Minibinder variants against a DUF7793 domain protein

The binder covers a mostly helical surface of a DUF7793 domain-containing protein from Flavobacteriaceae. Hydrophobic side chains run along this surface among serine, threonine and basic residues, with loops at its edge. All structures and binding outcomes here are computed predictions, and none is measured.

Target sequence: MTINRGNMIEIGFSKFWTDNGVLYCQFRNENANYKFELDTVKLFIKVIDKLCNGEPMPFLVDSRDFQGVFTREISNLLATSPILVKLRISEAFVLNSIGIKLVITSYKRIYEPITPFCVFSDMEAAKKYCIETKNKFYGSD

Starting binder sequence: NNEAEEKFREIYELLMAAAKDGGIKLKDLKRKKLRKIIKEFAKHYGGLSPDELDRMVDLIKAQ

Structure prediction before any mutation:
Amino acid sequence: MTINRGNMIEIGFSKFWTDNGVLYCQFRNENANYKFELDTVKLFIKVIDKLCNGEPMPFLVDSRDFQGVFTREISNLLATSPILVKLRISEAFVLNSIGIKLVITSYKRIYEPITPFCVFSDMEAAKKYCIETKNKFYGSD
Amino acid sequence: NNEAEEKFREIYELLMAAAKDGGIKLKDLKRKKLRKIIKEFAKHYGGLSPDELDRMVDLIKAQ
């Protein structure tokens, strides 16, 4: 495994770290029918909280290798968690599936219409979005 | 008043709203690609039978 910059925490096949004030979440799974369990997602939230350490930041969510299913319960938890709401100033999703883009768009429409987000097929465009929204939030640039 | 028909309608409405917000014109996609997208989307809302998938493709393409 290549050592990432900053602290990196792994839960199963998923990885979480910060770099340059951006929280990265890379979701992975073993098969297309995998469903995240509620307890696993609660652990994700704890890890994100630890990594952010009280600093609100953009979230870059890399789902290119995720083939699983988000249930409505899991989507609602991620959208409404008081911990995440306090920390998540923007979201950039990196994915290569129109179907998953539509799922994300649908759940954001229903559960979290306030946090700005954008969907990218390109990691560098997603990083640029995160840096731009971070600078806007903190009044930099 | 059928649970399956209510689910079908809900999935259709959610899909069309998401496509509009995402700037995706589902009608313009080839049938095989559209069917795969509907199948993937529907998994997150309880899934659709093969016949329901075909029916939703037909509904979207007929617009």
């Amino acid at each position: 495994m290549t050592i990432n910059r900053g602290n990196m925490i792994e839960i199963g096949f998923s990885k979480f770290w910060t770099d340059n004030g951006v929280l990265y979440c890379q979701f992975r799974n073993e098969n297309a029918n995998y469903k995240f369990e509620l307890d696993t997602v609660k652990l994700f939230i704890k890890v994100i909280d630890k990594l952010c350490n009280g600093e609100p930041m953009p979230f870059l969510v890399d789902s290119r290798d995720f083939q699983g299913v988000f249930t409505r319960e899991i989507s609602n938890l991620l959208a409404t968690s008081p911990i995440l709401v306090k920390l998540r100033i923007s979201e950039a999703f990196v994915l290569n599936s129109i179907g998953i883009k539509l799922v994300i768009t649908s759940y954001k429409r229903i559960y979290e219409p306030i946090t700005p987000f954008c969907v990218f097929s390109d990691m560098e465009a997603a990083k640029k979005y995160c840096i731009e929204t971070k600078n806007k939030f903190y009044g930099s640039d | 008043n059928n649970e399956a028909e209510e689910k079908f309608r809900e999935i259709y409405e959610l899909l069309m709203a998401a496509a509009k917000d995402g700037g995706i014109k589902l009608k313009d996609l080839k049938r095989k690609k559209l069917r795969k997208i509907i199948k993937e989307f529907a998994k997150h809302y309880g899934g659709l039978s093969p016949d329901e998938l075909d029916r939703m493709v037909d509904l979207i393409k007929a617009q």

The starting binder is the first parent sequence, and each variant is compared with the parent current at the time.

1. The mutation is histidine 44 to glutamine, in the binder's second helix. His44 rests against target Val69, Phe70, Ile100 and Val103 and hydrogen-bonds to the Phe70 backbone. Introduced into the binder, glutamine compromises predicted affinity and is not kept. Gln44 only grazes target Val69, Arg72 and Val103, although binder Ile37 gains contact with target Gly99. A flexible polar amide may be a poor match for this largely hydrophobic patch.

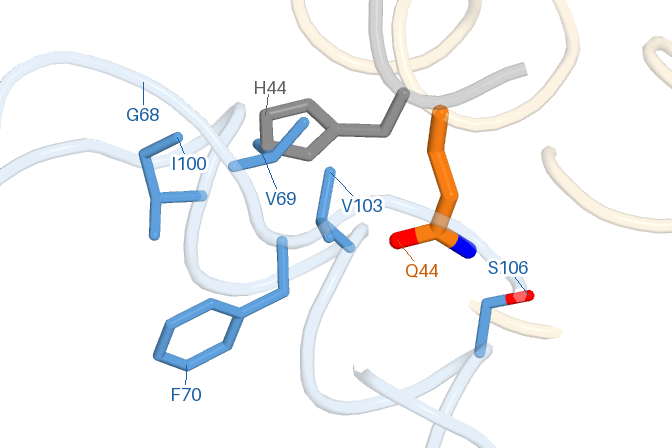
Histidine 44 to glutamine, with the old side chain in gray, the new one in orange, and target residues including Val69, Phe70 and Val103 in blue. Here and below, any dashes link polar atoms that lie close in one sampled model; some don't hold up in repeat predictions, and the text doesn't count them.

2. Let's talk about leucine 14 to lysine, in the first helix, where the leucine brushes target Arg72, Ser106 and Ile110. It hurts predicted binding, so the parent sequence stands. Lys14 lies against target Ile110, but its positive charge is probably unwelcome beside that hydrophobic side chain and near target Arg72.

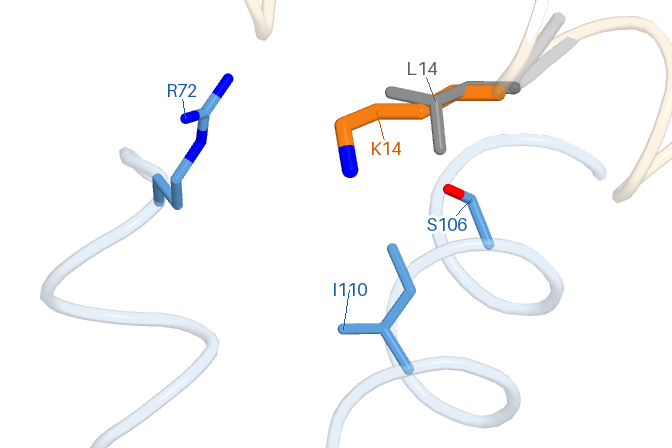
Leucine 14 to lysine, with target Arg72, Ser106 and Ile110.

3. Histidine 44 to leucine replaces the ring that contacts target Val69, Phe70, Ile100 and Val103. Judging by the prediction, it probably impairs binding severely, and His44 stays. The variant cannot be placed on the target with confidence, so there are no reliable contacts to explain the loss.

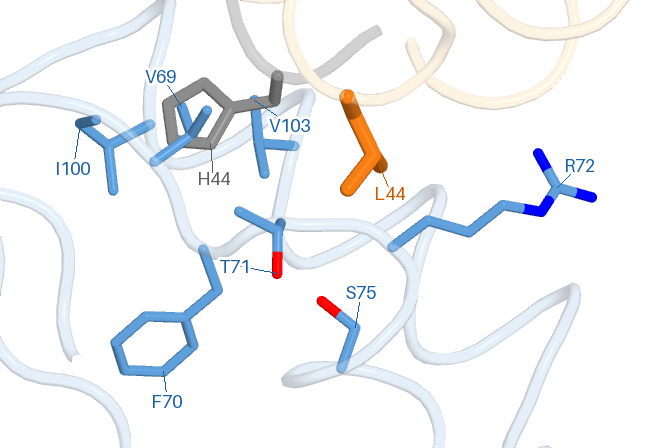
Histidine 44 to leucine, with target residues including Val69, Phe70, Ile100 and Val103.

4. Leucine 14 to alanine shortens a side chain in light contact with target Arg72, Ser106 and Ile110. The computed outcome is a loss of binding, and Leu14 is retained. Ala14 keeps only a faint contact with target Ser106. Binder His44 trades target Val69 for Arg72, and binder Tyr45 loses its hydrogen bond to target Ser106. Leucine's bulk may help position these neighbors.

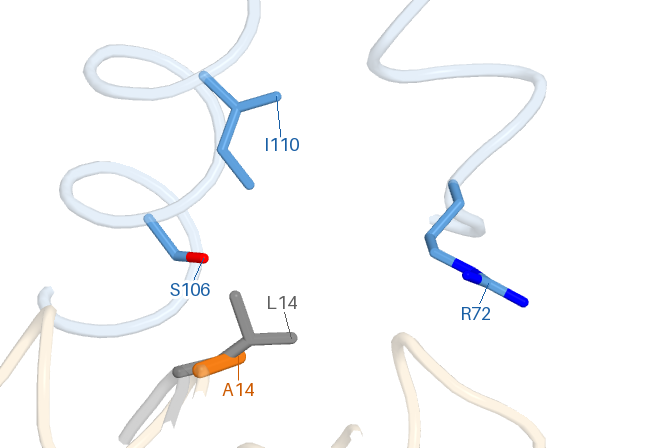
Leucine 14 to alanine, with target Arg72, Ser106 and Ile110.

5. Tyrosine 45 to phenylalanine removes the hydroxyl from a second-helix residue that hydrogen-bonds to target Ser106. According to the structural model, the mutation increases binding, and this variant becomes the parent sequence. Phe45 settles against target Tyr107, while binder His44 loses its hydrogen bond to the target Phe70 backbone. Aromatic packing seems to be worth more here than a hydroxyl, which must shed water to enter an interface.

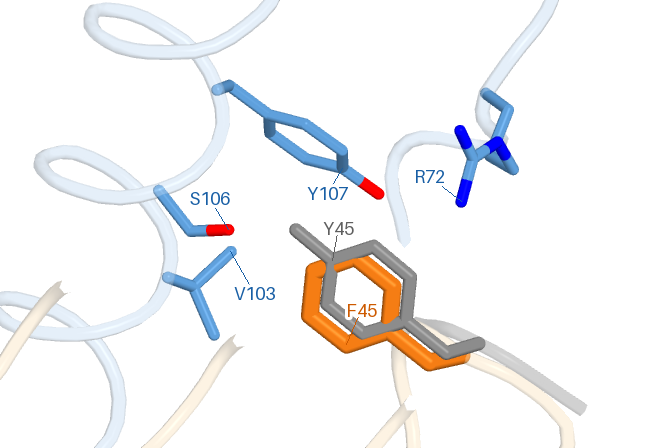
Tyrosine 45 to phenylalanine, with target Arg72, Val103, Ser106 and Tyr107.

6. Histidine 44 to phenylalanine alters a residue that now touches target Val69, Ile100 and Val103 and makes a backbone hydrogen bond with Tyr107. Predicted consequence: greatly weakened binding, so the variant is dropped. Phe44 spreads across target Val69, Phe70, Thr71, Arg72, Ser75, Val103 and Tyr107. However, binder Glu10 loses its salt bridge to target Arg72, and binder Lys43 and Phe45 come away from target Val69 and Tyr107, respectively. The larger ring appears to make its contacts at its neighbors' expense.

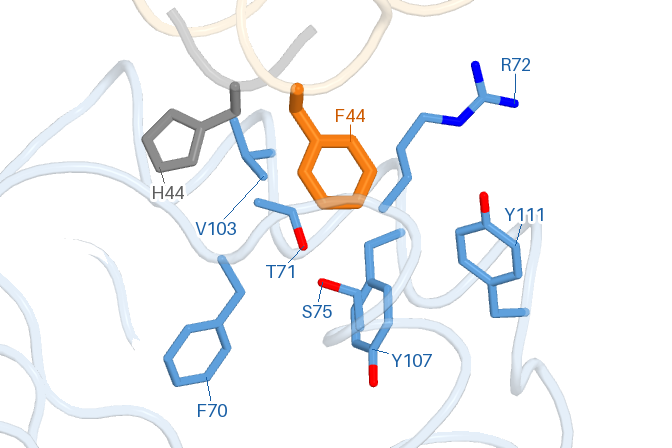
Histidine 44 to phenylalanine, with target residues including Phe70, Arg72, Val103 and Tyr107.

7. Lysine 43 to glutamate reverses a charge in the second helix, where the lysine hydrogen-bonds to target Asn33 and leans on Val69. Introduced into the binder, it leaves predicted affinity about the same and is not carried forward. Glu43 only skims target Val69, which suggests that the lysine's contacts contribute little.

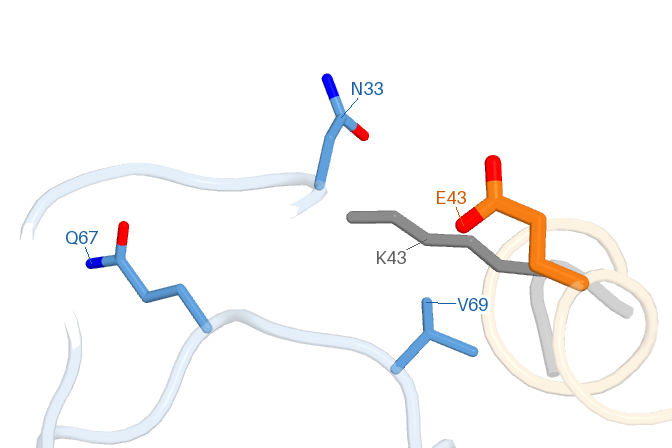
Lysine 43 to glutamate, with target Asn33, Gln67 and Val69.

8. Consider glycine 22 to leucine, in the first helix, where the glycine scarcely reaches target Lys101. It helps predicted binding and joins the parent sequence. Leu22 fits against target Lys101, Leu102, Thr105 and Val119. Binder Leu14 gains a backbone hydrogen bond with target Ser106, and binder Leu15 closes on target Leu102 as binder Ile24 loosens from it. The leucine likely fills vacant space, and it may also steady the helix better than glycine does.

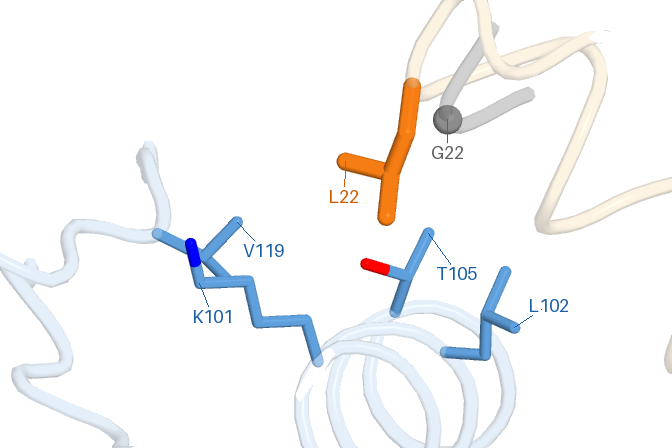
Glycine 22 to leucine, with target Lys101, Leu102, Thr105 and Val119.

9. This variant combines isoleucine 24 to threonine with histidine 44 to alanine. Ile24, in the binder's loop, lightly touches target Ile98 and Leu102, while His44 sits on target Val69, Ile100 and Val103. As modelled, the pair probably makes little difference to binding, and neither mutation is kept. Thr24 grazes target Ile98, and Ala44 holds target Val69 and Val103. Binder Leu14 loses its bond with target Ser106, and binder Lys43 leaves target Val69. Unless the two mutations offset each other, histidine is dispensable, and the earlier replacements may suffer mainly from their own poor fit.

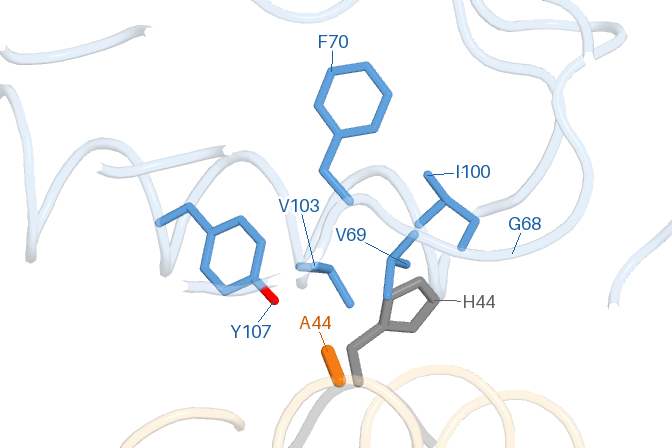
Histidine 44 to alanine, with target residues including Val69, Ile100 and Val103.

10. Alanine 17 to glutamate changes a first-helix residue lying against target Arg109. The predicted outcome is no real change in binding, and Ala17 stays. Glu17 keeps that contact and adds a salt bridge to the same arginine, while binder His44 regains its bond to the target Phe70 backbone. Binder Asp21 already pairs with target Arg109, so a second acid may have little to add.

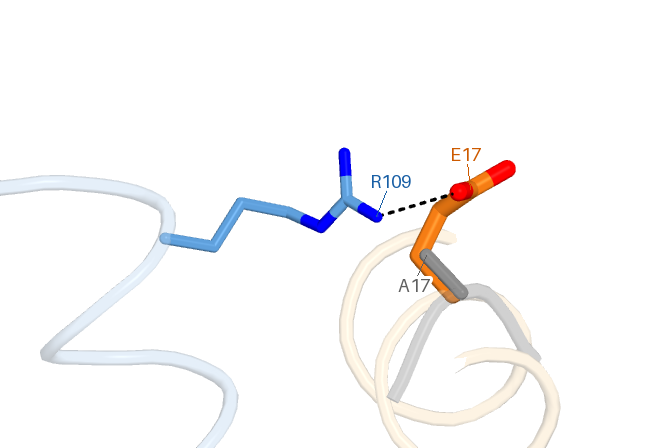
Alanine 17 to glutamate, with target Arg109.

11. Lysine 43 to valine puts a short, branched side chain where the lysine rests on target Val69. According to the structural model, binding is essentially unaffected, and the parent sequence is unchanged. Val43 makes only marginal contact with target Val69. As with glutamate, this position seems to bear little of the load.

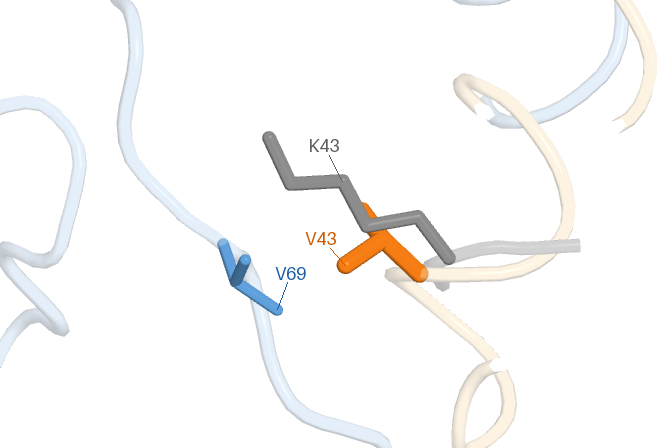
Lysine 43 to valine, with target Val69.

12. Leucine 14 to valine comes together with histidine 44 to valine. Leu14 contacts target Ile110 and makes a backbone hydrogen bond with Ser106, and His44 contacts target Val69, Ile100 and Val103. Computed consequence: much weaker binding, so both are discarded. The valines keep target Ile110, Val69 and Val103 but give up the Ser106 bond and the Ile100 contact, and binder Phe45 parts from target Tyr107. Valine branches close to the backbone and may suit these helical sites poorly, though neither mutation can be singled out.

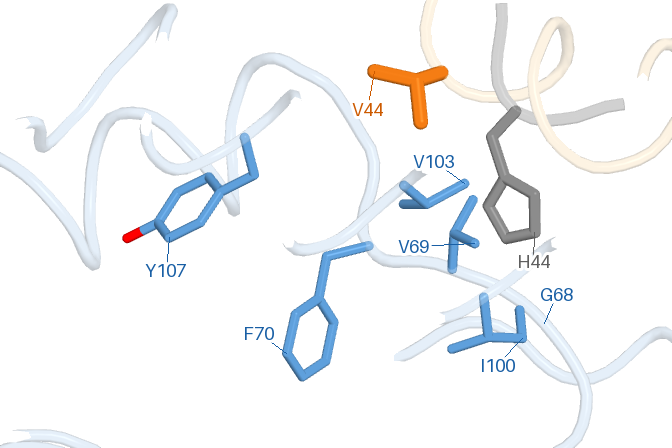
Histidine 44 to valine, with target residues including Val69, Ile100, Val103 and Tyr107.

13. Isoleucine 37 to tyrosine enlarges a second-helix residue that sits against target Ile98. Introduced into the binder, it sharply compromises predicted affinity, and Ile37 remains. Tyr37 touches target Ile98 and Gly99, but binder Phe45 loses target Tyr107. The bulky ring may shift the helix enough to disturb packing two turns away.

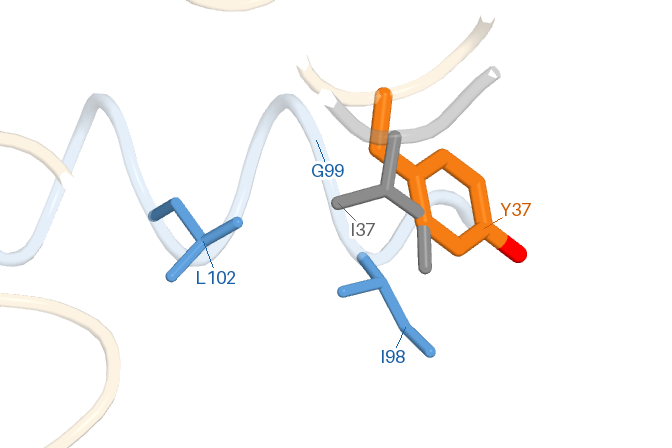
Isoleucine 37 to tyrosine, with target Ile98, Gly99 and Leu102.

14. Let's talk about isoleucine 24 to tryptophan with leucine 29 to phenylalanine, both in the binder's loop. Ile24 brushes target Ile98 and Leu102, and Leu29 has no consistent contact with the target. The pair helps predicted binding, and both enter the parent sequence. Trp24 covers target Ile98, Lys101 and Leu102, and Phe29 also meets Ile98. Binder Lys43 gains a hydrogen bond to the target Ala32 backbone, and binder Phe45 reaches target Arg72. The rings probably bury more hydrophobic surface, though their separate contributions are unknown.

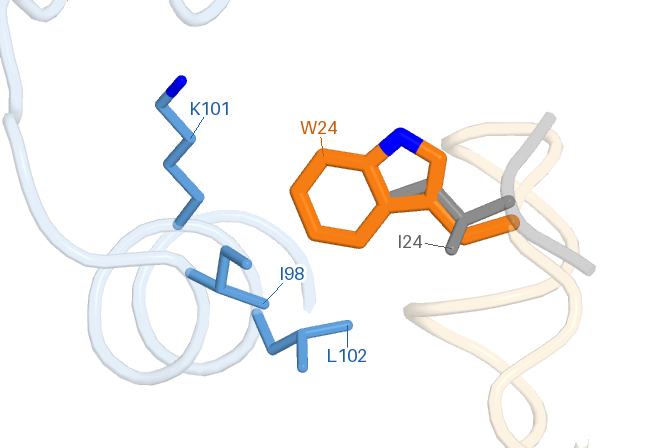
Isoleucine 24 to tryptophan, with target Ile98, Lys101 and Leu102.

15. Alanine 19 to leucine, in the first helix, accompanies lysine 33 to arginine, in the second. The old residues just reach target Leu102 and Ile98, respectively. By the prediction, the combination probably impairs binding, and it is set aside. Leu19 presses on target Leu102, while Arg33 still only grazes target Ile98. Binder Glu10 and Phe45 both lose their hold on target Arg72, which may outweigh the added packing. Either mutation could be responsible.

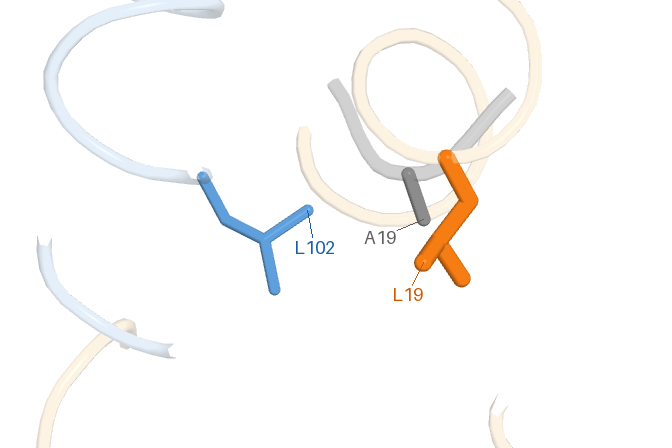
Alanine 19 to leucine, with target Leu102.

16. This variant pairs tryptophan 24 to arginine with phenylalanine 45 to tyrosine. Trp24 lies over target Ile98, Lys101 and Leu102, and Phe45 against target Arg72 and Tyr107. The predicted outcome is a large loss of binding, and neither is kept. Arg24 only skims target Ile98, and Tyr45 exchanges its packing for the hydrogen bond to target Ser106. Binder Leu14 and Lys43 lose their hydrogen bonds to the target, and binder Leu22 leaves target Thr105. Variant 5 suggests that tyrosine explains part of the loss, and placing a positive charge near target Lys101 may add to it.

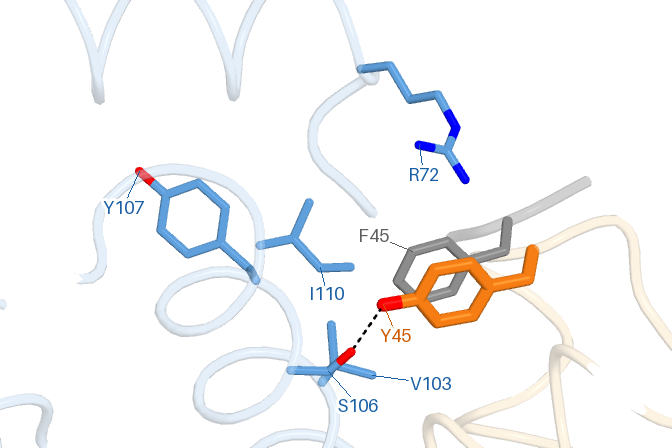
Phenylalanine 45 to tyrosine, with target residues including Arg72, Ser106 and Tyr107.

The best design carries glycine 22 to leucine, isoleucine 24 to tryptophan, leucine 29 to phenylalanine and tyrosine 45 to phenylalanine. It is predicted to bind far better than the starting binder, and its interface is modelled with confidence.

Final binder sequence: NNEAEEKFREIYELLMAAAKDLGWKLKDFKRKKLRKIIKEFAKHFGGLSPDELDRMVDLIKAQ

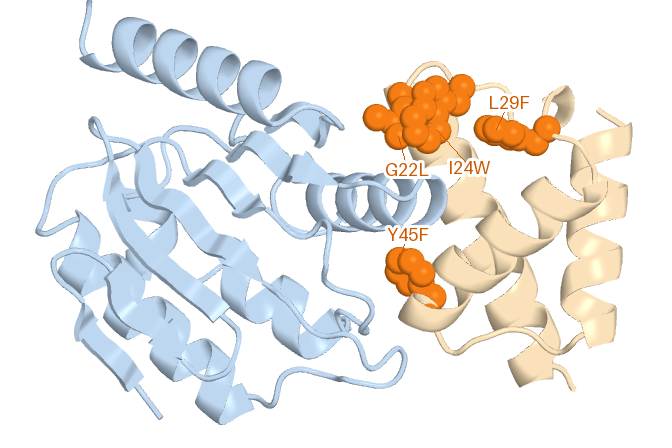
The whole final complex, with the target in pale blue, the binder in pale orange and the side chains that differ from the start as orange spheres.

The predictions favor hydrophobic coverage of the target's helical surface from Ile98 to Ile110. On the binder, that means leucine at 22 over target Leu102 and Thr105, the aromatic pair at 24 and 29 around target Ile98, and phenylalanine at 45 against target Tyr107. Leucine is preferred at 14 and isoleucine at 37. Position 44 suits histidine and appears to tolerate alanine. Binder Ala18, Glu40 and Phe41 also line the interface, and binder Glu10 and Asp21 pair with target Arg72 and Arg109, though no variant tests these positions.

The predictions argue against glutamine, leucine or phenylalanine at binder position 44, lysine or alanine at 14, valine at both together, and tyrosine at 37 or 45. Changing Lys43 or adding an acid at 17 brings little. Added bulk is favored where it appears to fill open space, and disfavored where it costs existing contacts with target Arg72 or Tyr107.